The target was the endoribonuclease YbeY from Bacillota.

Target sequence: MIDVTISVEHGDEDLTEDILDSVETVINLCEELEGVKFDNEVSVTFVSDEDIRLMNREYRDVDKTTDVLSFPMYEKADLELENKRQTEYIRQLGDIVISVDKAKKQAEEFGHGLKREICYLACHSMFHLMGYDHMTEEEKTVMRQKEEEIMSKLKITR

Starting minibinder: MRKRLMQAPEGMTVADSFKAFREAKRKRLEELFLENGFEGQKPSRRVYSSEDEDENHMEYKKELLR

Structure prediction before any mutation:
């Protein structure tokens, strides 16, 4: 069982129910792909460029805007342990923060709609919450392959 | 299932509200680890951003989301 908790602090006029439903769908698909077996919660917070700049500075010491910040609660090895545990408490998988302002600019820049941009950012961030990184070429290849699989499934539903 | 959180309380920035929200969740998770005998396990402190994507990122993303 997955609970997706959404907070809209900015961009309410741009974030349709269809977009928010699609974000929940993406999160469910990512957890299905990775075989997550425990009940968990993921939070998604939509903010402005200014809000995310302040968060980026606070948490990463980088005073710049960004499109998404991902805050996992588990390392990948710990997630594998959680899948084997029989405890019934709801696990906080982590937090995703998306700048609606940046997502809109990037959707225009890349030539696709806001919905697809936000779904990509949620997908990308979910793999970070599940312990993936992209620091090496091997890691980039793995994350891109997983992102391609998820986004392909979303294409089929569209 | 999708749930909605309350917006930031009056007089609190979004960043400060998120910080309090995240710290409360981290504290609760630490308590759960202890209650279940998972000594030494702590919530991750990692934070990720996409800002360090390579030069072909635009091309990859454009093809992916086409």
């Amino acid at each position: 069982m997955i609970d997706v908790t959404i907070s809209v602090e900015h961009g309410d006029e741009d974030l349709t129910e269809d977009i928010l439903d699609s974000v929940e769908t993406v999160i469910n698909l990512c957890e299905e792909l990775e075989g997550v077996k425990f009940d968990n919660e993921v939070s998604v917070t939509f903010v402005s460029d200014e809000d995310i700049r302040l968060m980026n500075r606070e948490y990463r010491d980088v005073d710049k805007t960004t499109d998404v910040l991902s805050f996992p609660m588990y390392e990948k090895a710990d997630l594998e342990l959680e899948n084997k545990r029989q405890t019934e408490y709801i696990r906080q998988l982590g937090d995703i923060v998306i700048s609606v302002d940046k997502a809109k600019k990037q959707a225009e820049e890349f030539g696709h709609g806001l919905k697809r941009e936000i779904c990509y950012l949620a997908c990308h961030s979910m793999f970070h919450l599940m312990g993936y990184d992209h620091m090496t070429e091997e890691e980039k290849t793995v994350m891109r392959q997983k992102e391609e699989e998820i986004m392909s499934k979303l294409k089929i539903t569209r | 299932m999708r749930k909605r959180l309350m917006q930031a309380p009056e007089g609190m920035t979004v960043a400060d509200s998120f910080k309090a929200f995240r710290e409360a969740k981290r504290k609760r998770l630490e308590e759960l680890f202890l209650e279940n005998g998972f000594e030494g396990q702590k919530p991750s402190r990692r934070v990720y951003s996409s800002e360090d994507e390579d030069e072909n990122h635009m091309e990859y993303k454009k093809e992916l989301l086409r």

Every structure and binding outcome here was computed, and none was measured.

## Trial 1: Positions 22, 61 and 62

We began with three binder substitutions: arginine 22 to tyrosine, lysine 61 to arginine and lysine 62 to arginine. Arg22 had touched target Phe71 and Asp95, Lys61 had paired with target Glu117, and Lys62 had grazed target Phe110.

With these introduced, predicted binding improved, and this became our template, the design to build on. Tyr22 traded a salt bridge for packing against target Tyr59, Phe71 and Met73, a patch that plausibly suited a ring. Arg61 kept its salt bridge, and Arg62 settled against target Phe110.

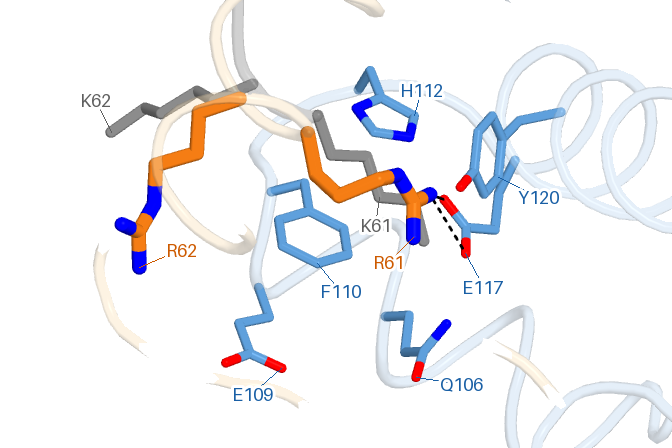
Lysines 61 and 62 to arginine near target Phe110, Glu117 and Tyr120, with old side chains gray, new ones orange and target residues blue. These views use one predicted model apiece and draw its polar contacts as dashes; the text follows the consensus of the predictions, so the two can differ.

## Trial 2: Positions 32 and 64

Next came leucine 32 to asparagine and leucine 64 to glutamate. Leu32 had rested on target Tyr89, and Leu64 on target Tyr120, Glu148 and Met151.

Introducing them sharply lowered predicted affinity. Asn32 hardly reached its partner, and Glu64 found no stable contact. Both sites probably needed nonpolar packing, and target Glu148 may have repelled the new acid.

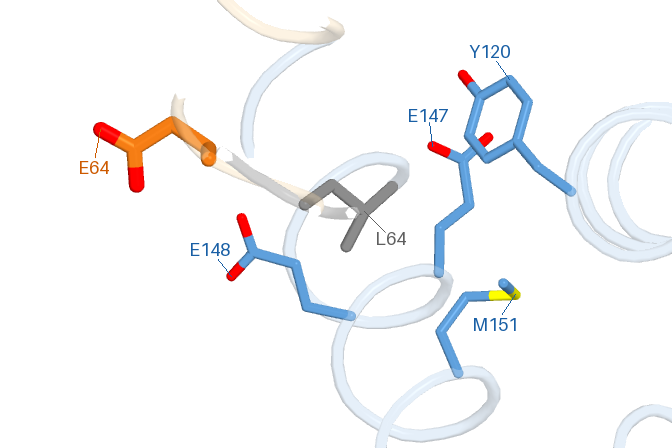
Leucine 64 to glutamate, with target Tyr120, Glu148 and Met151.

## Trial 3: Positions 1, 14 and 33

Here we had methionine 1 to arginine, valine 14 to asparagine and phenylalanine 33 to isoleucine. On the target, the methionine's backbone had bonded to Ile2, Val4 and Glu24, the valine had touched Glu9 and Asp51, and the phenylalanine Tyr74.

Modelled binding held, and the template stayed. Arg1 paired with target Asp3 and Asn14 hydrogen-bonded to target Asp51, while Ile33 lost contact. Gains and losses may have cancelled.

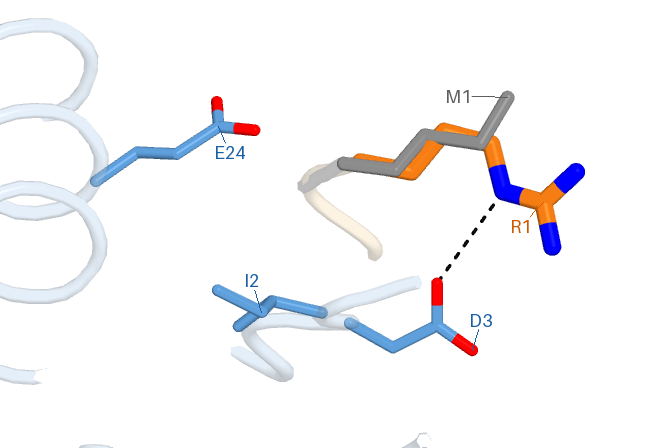
Methionine 1 to arginine, with target Ile2, Asp3 and Glu24.

## Trial 4: Positions 18, 50 and 53

This trial combined phenylalanine 18 to methionine, serine 50 to arginine and glutamate 53 to tyrosine. Phe18 had nestled among target Met55, Tyr59, Phe71, Asp95 and Val97. Ser50 had hydrogen-bonded to target Asp67, and Glu53 had skimmed target Gln106.

In the model, the binder appeared worse at binding. Arg50 formed a salt bridge with target Asp67 and Tyr53 found new packing, but Met18 reached only target Thr45 and Met55. Losing the ring's contacts probably outweighed those gains.

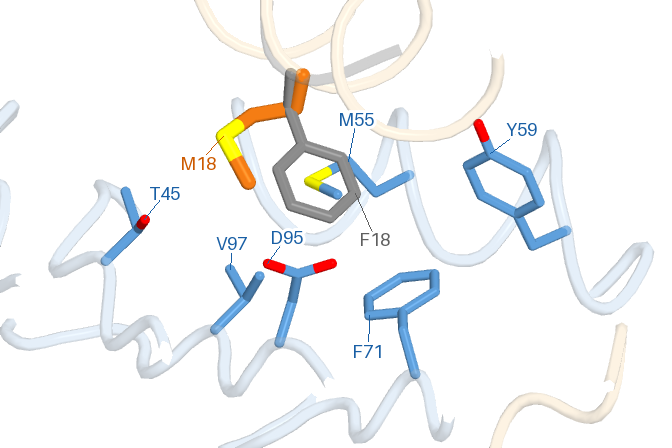
Phenylalanine 18 to methionine, with target Thr45, Met55, Tyr59 and Phe71.

## Trial 5: Positions 32, 46 and 47

Then came leucine 32 to arginine, arginine 46 to tyrosine and valine 47 to isoleucine. Leu32 had touched target Tyr89, Arg46 had paired with target Glu75, and Val47 had lain against target Tyr59, Arg60 and Phe71.

By the model's account, these likely diminished binding. All three kept their packing partners, but target Glu75 lost both its salt bridge and its hydrogen bond from binder Ser44, which may explain the decline.

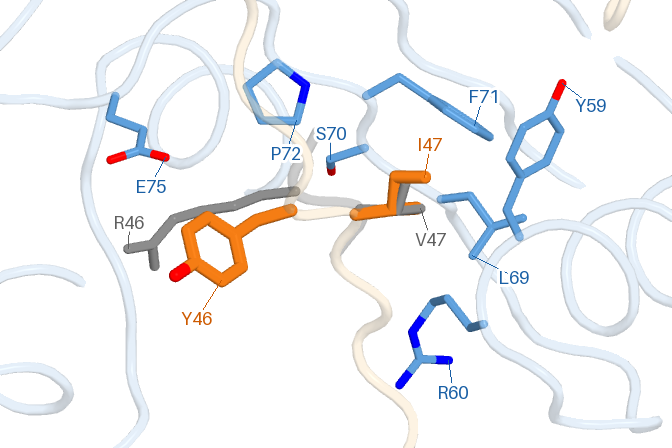
Valine 47 to isoleucine and arginine 46 to tyrosine, with target Tyr59, Arg60, Phe71 and Glu75.

## Trial 6: Positions 5, 32 and 43

The substitutions were leucine 5 to glutamine, leucine 32 to methionine and proline 43 to glutamate. Leu5 had brushed target Ile6 and Ser7, Leu32 had leaned on target Tyr89, and Pro43 had grazed target Met73.

Once they were introduced, predicted binding weakened greatly. Yet Gln5 gained a hydrogen bond to target Ser7, Met32 kept its partner, and Glu43 lost only a marginal contact. These contacts explained little; perhaps proline had been stiffening its loop.

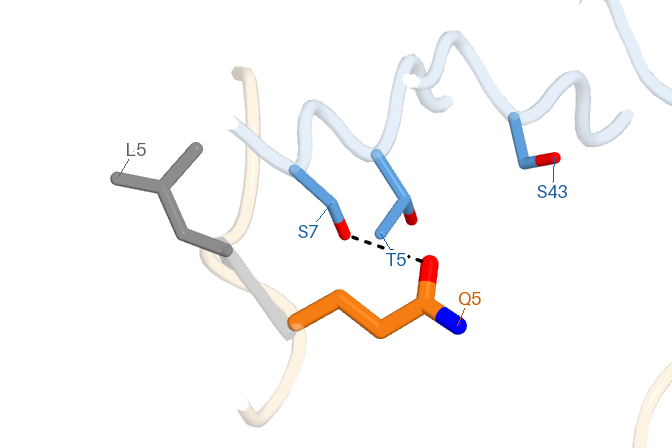
Leucine 5 to glutamine near target Thr5 and Ser7, with the old binder overlaid on the new pose.

## Trial 7: Positions 18 and 58

We moved to phenylalanine 18 to tryptophan and methionine 58 to glutamate. Phe18 had occupied the patch around target Phe71, and Met58 had touched target Glu109 and Phe110.

The pair lowered computed affinity. Trp18 kept the patch and added target Thr45, while Glu58 retained only target Phe110. Binder Ser49 lost its backbone hydrogen bonds to target His124, His128 and His134. Extra bulk, or an acid near target Glu109, could have shifted the fit.

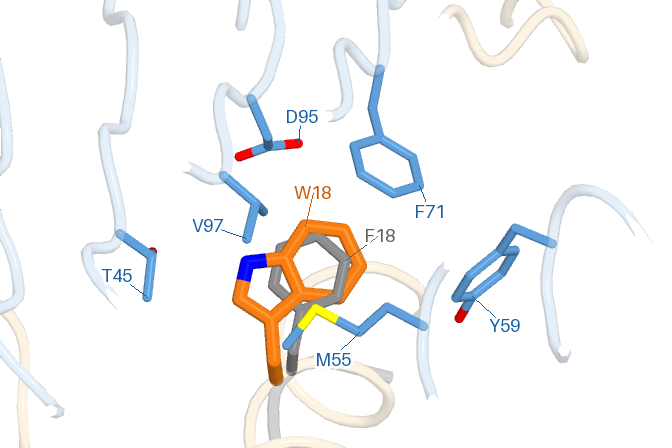
Phenylalanine 18 to tryptophan, with target Thr45, Tyr59 and Phe71.

## Trial 8: Positions 2 and 50

Next were arginine 2 to lysine and serine 50 to glutamate. Arg2 had packed against target Ile6 and Leu20 and paired with target Glu17 and Asp21; Ser50 had bonded to target Asp67.

Predicted binding worsened. Glu50 hydrogen-bonded to target Tyr120 and His124, but Lys2 made only glancing contacts, and neighboring backbone bonds to target Ile2 and Val4 disappeared. Positive charge alone was apparently not enough to anchor this strand.

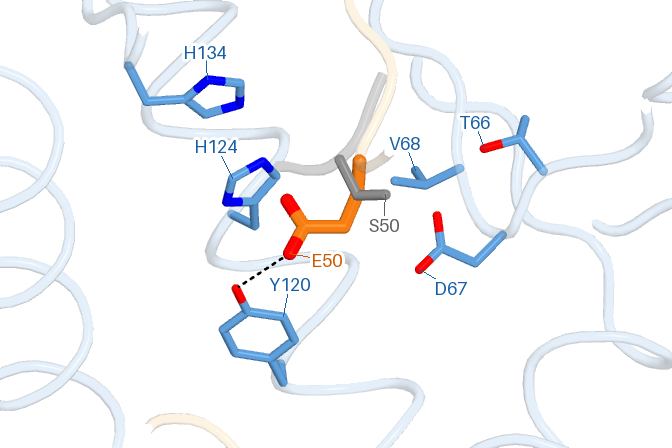
Serine 50 to glutamate, with target Asp67, Tyr120 and His124.

## Trial 9: Positions 2 and 66

This time it was arginine 2 to tyrosine, with arginine 66 to lysine. Arg2 had the packing and salt bridges we just met, while Arg66 had no lasting partner.

In the model, the binder appeared no better or worse, so the template remained. Tyr2 lost the salt bridges but lay against target Val4, Ile6, Leu20, Asp21 and Glu24, and Lys66 stayed free. Broad packing seemed able to stand in for charge.

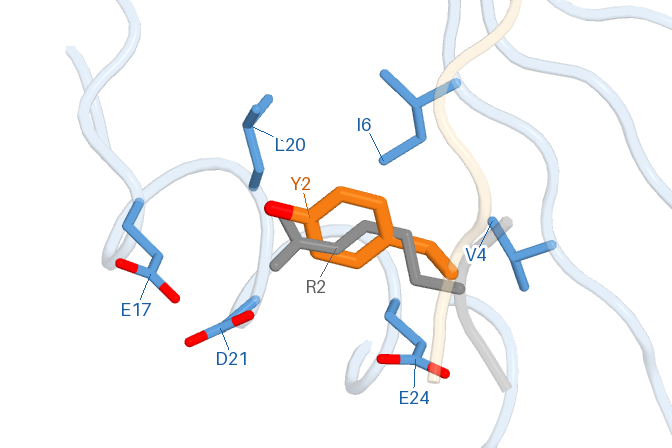
Arginine 2 to tyrosine, with target Val4, Ile6, Leu20 and Asp21.

## Trial 10: Positions 41 and 56

Two amides became acids: glutamine 41 to glutamate and asparagine 56 to aspartate. Gln41 had hydrogen-bonded to target Glu82 and Arg85, and Asn56 to target Arg144.

From the predictions, this likely had no effect on binding, and neither was kept. Glu41 paired with target Arg85, and Asp56 with target Lys140 and Arg144. Repulsion between Glu41 and target Glu82 may have offset these salt bridges.

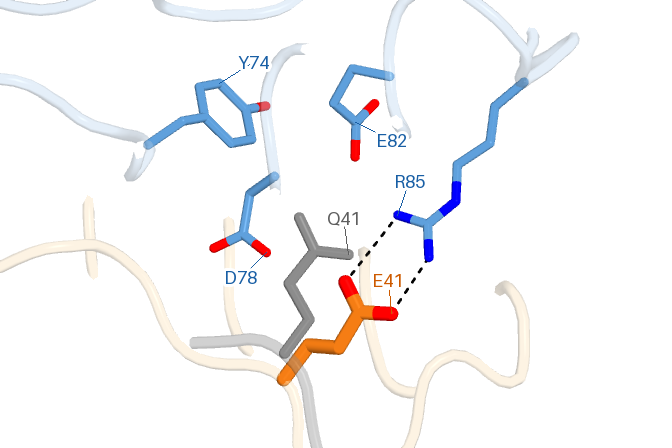
Glutamine 41 to glutamate, with target Glu82 and Arg85.

## Trial 11: Positions 6, 18 and 61

We then had methionine 6 to glutamine, phenylalanine 18 to asparagine and arginine 61 to tyrosine. Met6 had skimmed target Ser7 and Glu9, Phe18 had covered its hydrophobic patch, and Arg61 had engaged target Phe110, Tyr120 and Glu117.

With these in place, binding was predicted to weaken severely. Gln6 stayed peripheral, Asn18 kept only target Met55, and Tyr61 turned toward target Glu147 and Met151. The abandoned patch and lost salt bridge probably both mattered.

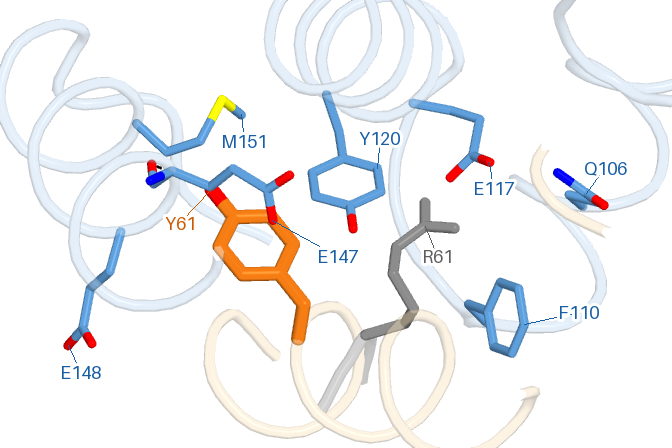
Arginine 61 to tyrosine, with target Glu117, Tyr120, Glu147 and Met151.

## Trial 12: Positions 57, 58 and 61

The binder's second helix received histidine 57 to glutamate, methionine 58 to phenylalanine and arginine 61 to tryptophan. His57 had brushed target Tyr120 and Arg144, the other two had shared target Phe110, and Arg61 had paired with target Glu117.

Introducing them lowered expected affinity. Glu57 paired with target Arg144, Phe58 kept target Phe110, and Trp61 lay on target Tyr120 and Met151. Like tyrosine, tryptophan could not supply the salt bridge, a plausible cost.

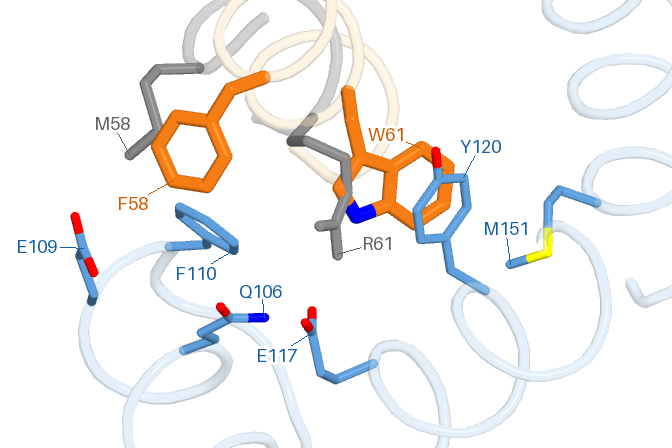
Arginine 61 to tryptophan and methionine 58 to phenylalanine, with target Phe110, Glu117 and Tyr120.

## Trial 13: Positions 5 and 25

Next came leucine 5 to glycine and lysine 25 to histidine. Leu5 had scarcely met target Ile6 and Ser7, while Lys25 had touched target Met73 and Gln92 and paired with target Asp95.

Modelled binding improved, making this the new template. Gly5 made a backbone hydrogen bond with target Ile6, and His25 rested on target Gln92 and hydrogen-bonded to target Asp95. Glycine may have eased strand pairing, although neither substitution was tested alone.

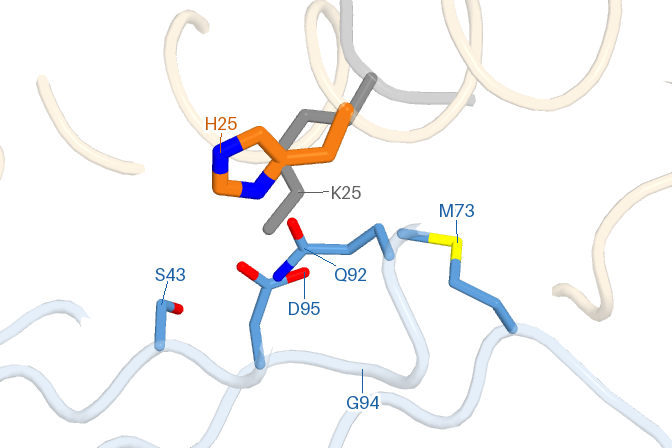
Lysine 25 to histidine, with target Met73, Gln92 and Asp95.

## Trial 14: Positions 18 and 50

On that template, phenylalanine 18 to tryptophan returned, alongside serine 50 to threonine. Phe18 had still covered its patch, and Ser50 had still bonded to target Asp67.

In the model, these appeared to leave a poorer binder. Trp18 gained target Thr45 but lost target Asp95, while Thr50 kept the hydrogen bond. Binder Ser49 lost its bond to target His128, hinting that either larger residue might have disturbed the fit.

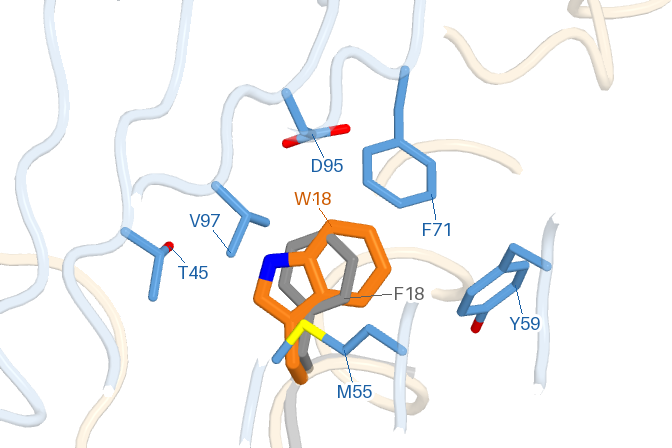
Phenylalanine 18 to tryptophan, with target Thr45, Phe71 and Asp95.

## Trial 15: Positions 6, 41 and 50

Here we had methionine 6 to proline, glutamine 41 to methionine and serine 50 to threonine. On the target, the methionine had contacted Ser7 and Glu9, the glutamine Arg85, and the serine Asp67.

The model suggested these likely diminished binding. Pro6 lost target Glu9, and Met41 exchanged its hydrogen bond for packing on target Asp78 and Leu81. Thr50 kept its partner, but binder Ser49 again let go of target His128. Lost hydrogen bonds may have been responsible.

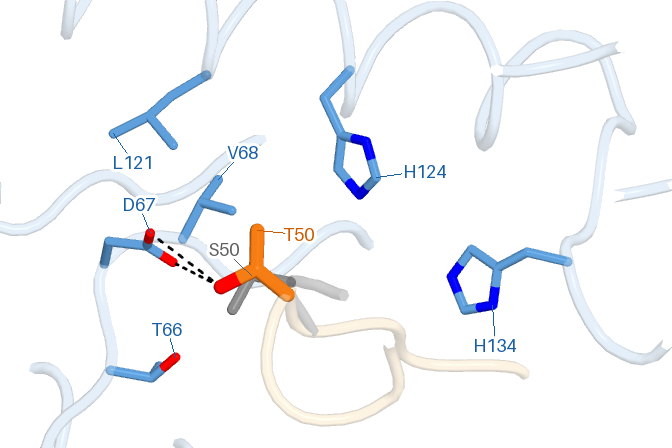
Serine 50 to threonine, with target Thr66, Asp67 and His124.

## Trial 16: Positions 18 and 60

This trial joined phenylalanine 18 to tyrosine with tyrosine 60 to glutamate. Phe18 had sat against target Phe71 and its neighbors; Tyr60 had touched target Arg144 and Glu148 and hydrogen-bonded to target Glu147.

With both introduced, predicted binding weakened. Tyr18 hydrogen-bonded to target Asp95 but lost target Val97, and Glu60 only grazed target Arg144. Replacing a ring with an acid beside two target glutamates probably hurt, though Tyr18 may have contributed.

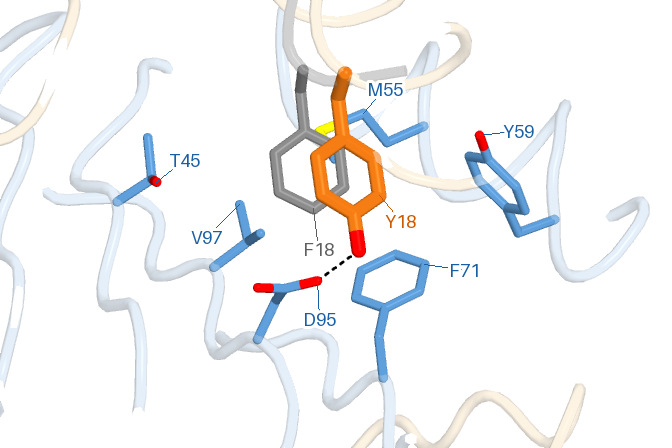
Phenylalanine 18 to tyrosine, with target Phe71, Asp95 and Val97.

## What the target wanted

The best design came from trial 13 and was predicted to bind far better than the start. It carried leucine 5 to glycine, arginine 22 to tyrosine, lysine 25 to histidine, and lysines 61 and 62 to arginine.

Final sequence: MRKRGMQAPEGMTVADSFKAFYEAHRKRLEELFLENGFEGQKPSRRVYSSEDEDENHMEYRRELLR

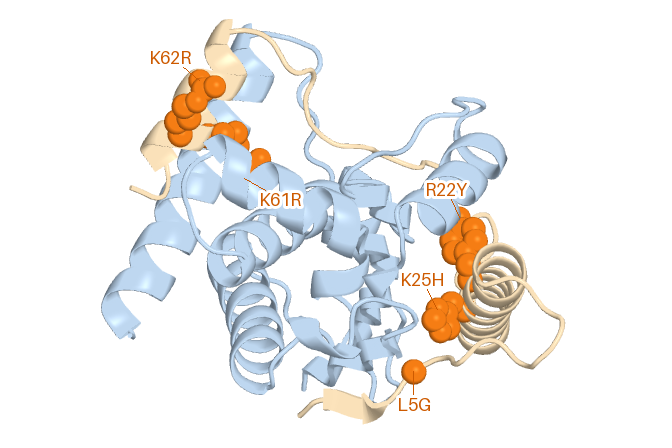
The final complex, with the target pale blue, the binder pale orange and side chains that differ from the start as orange spheres.

So what did the predictions favor? Substitutions always came in groups, so each preference is an inference. At the binder's beginning, they favored backbone pairing with target Val4 and Ile6, glycine at 5, and a large side chain at 2 that reached target Leu20. In the first helix, they favored Phe18 and Tyr22 against target Tyr59 and Phe71, His25 bonding to target Asp95, and Leu32 on target Tyr89.

In the loop, they favored Arg46 facing target Glu75 and a small Ser50 beside target Asp67. In the second helix, they favored aromatic Tyr60, a positive residue at 61 for target Glu117, and nonpolar Leu64 against target Tyr120 and Met151.

They argued against acids at binder positions 60 and 64 and aromatic rings at 61. Every design that replaced Phe18, Leu32 or Ser50 also fared worse in the predictions, even when the substitution looked conservative or added contacts.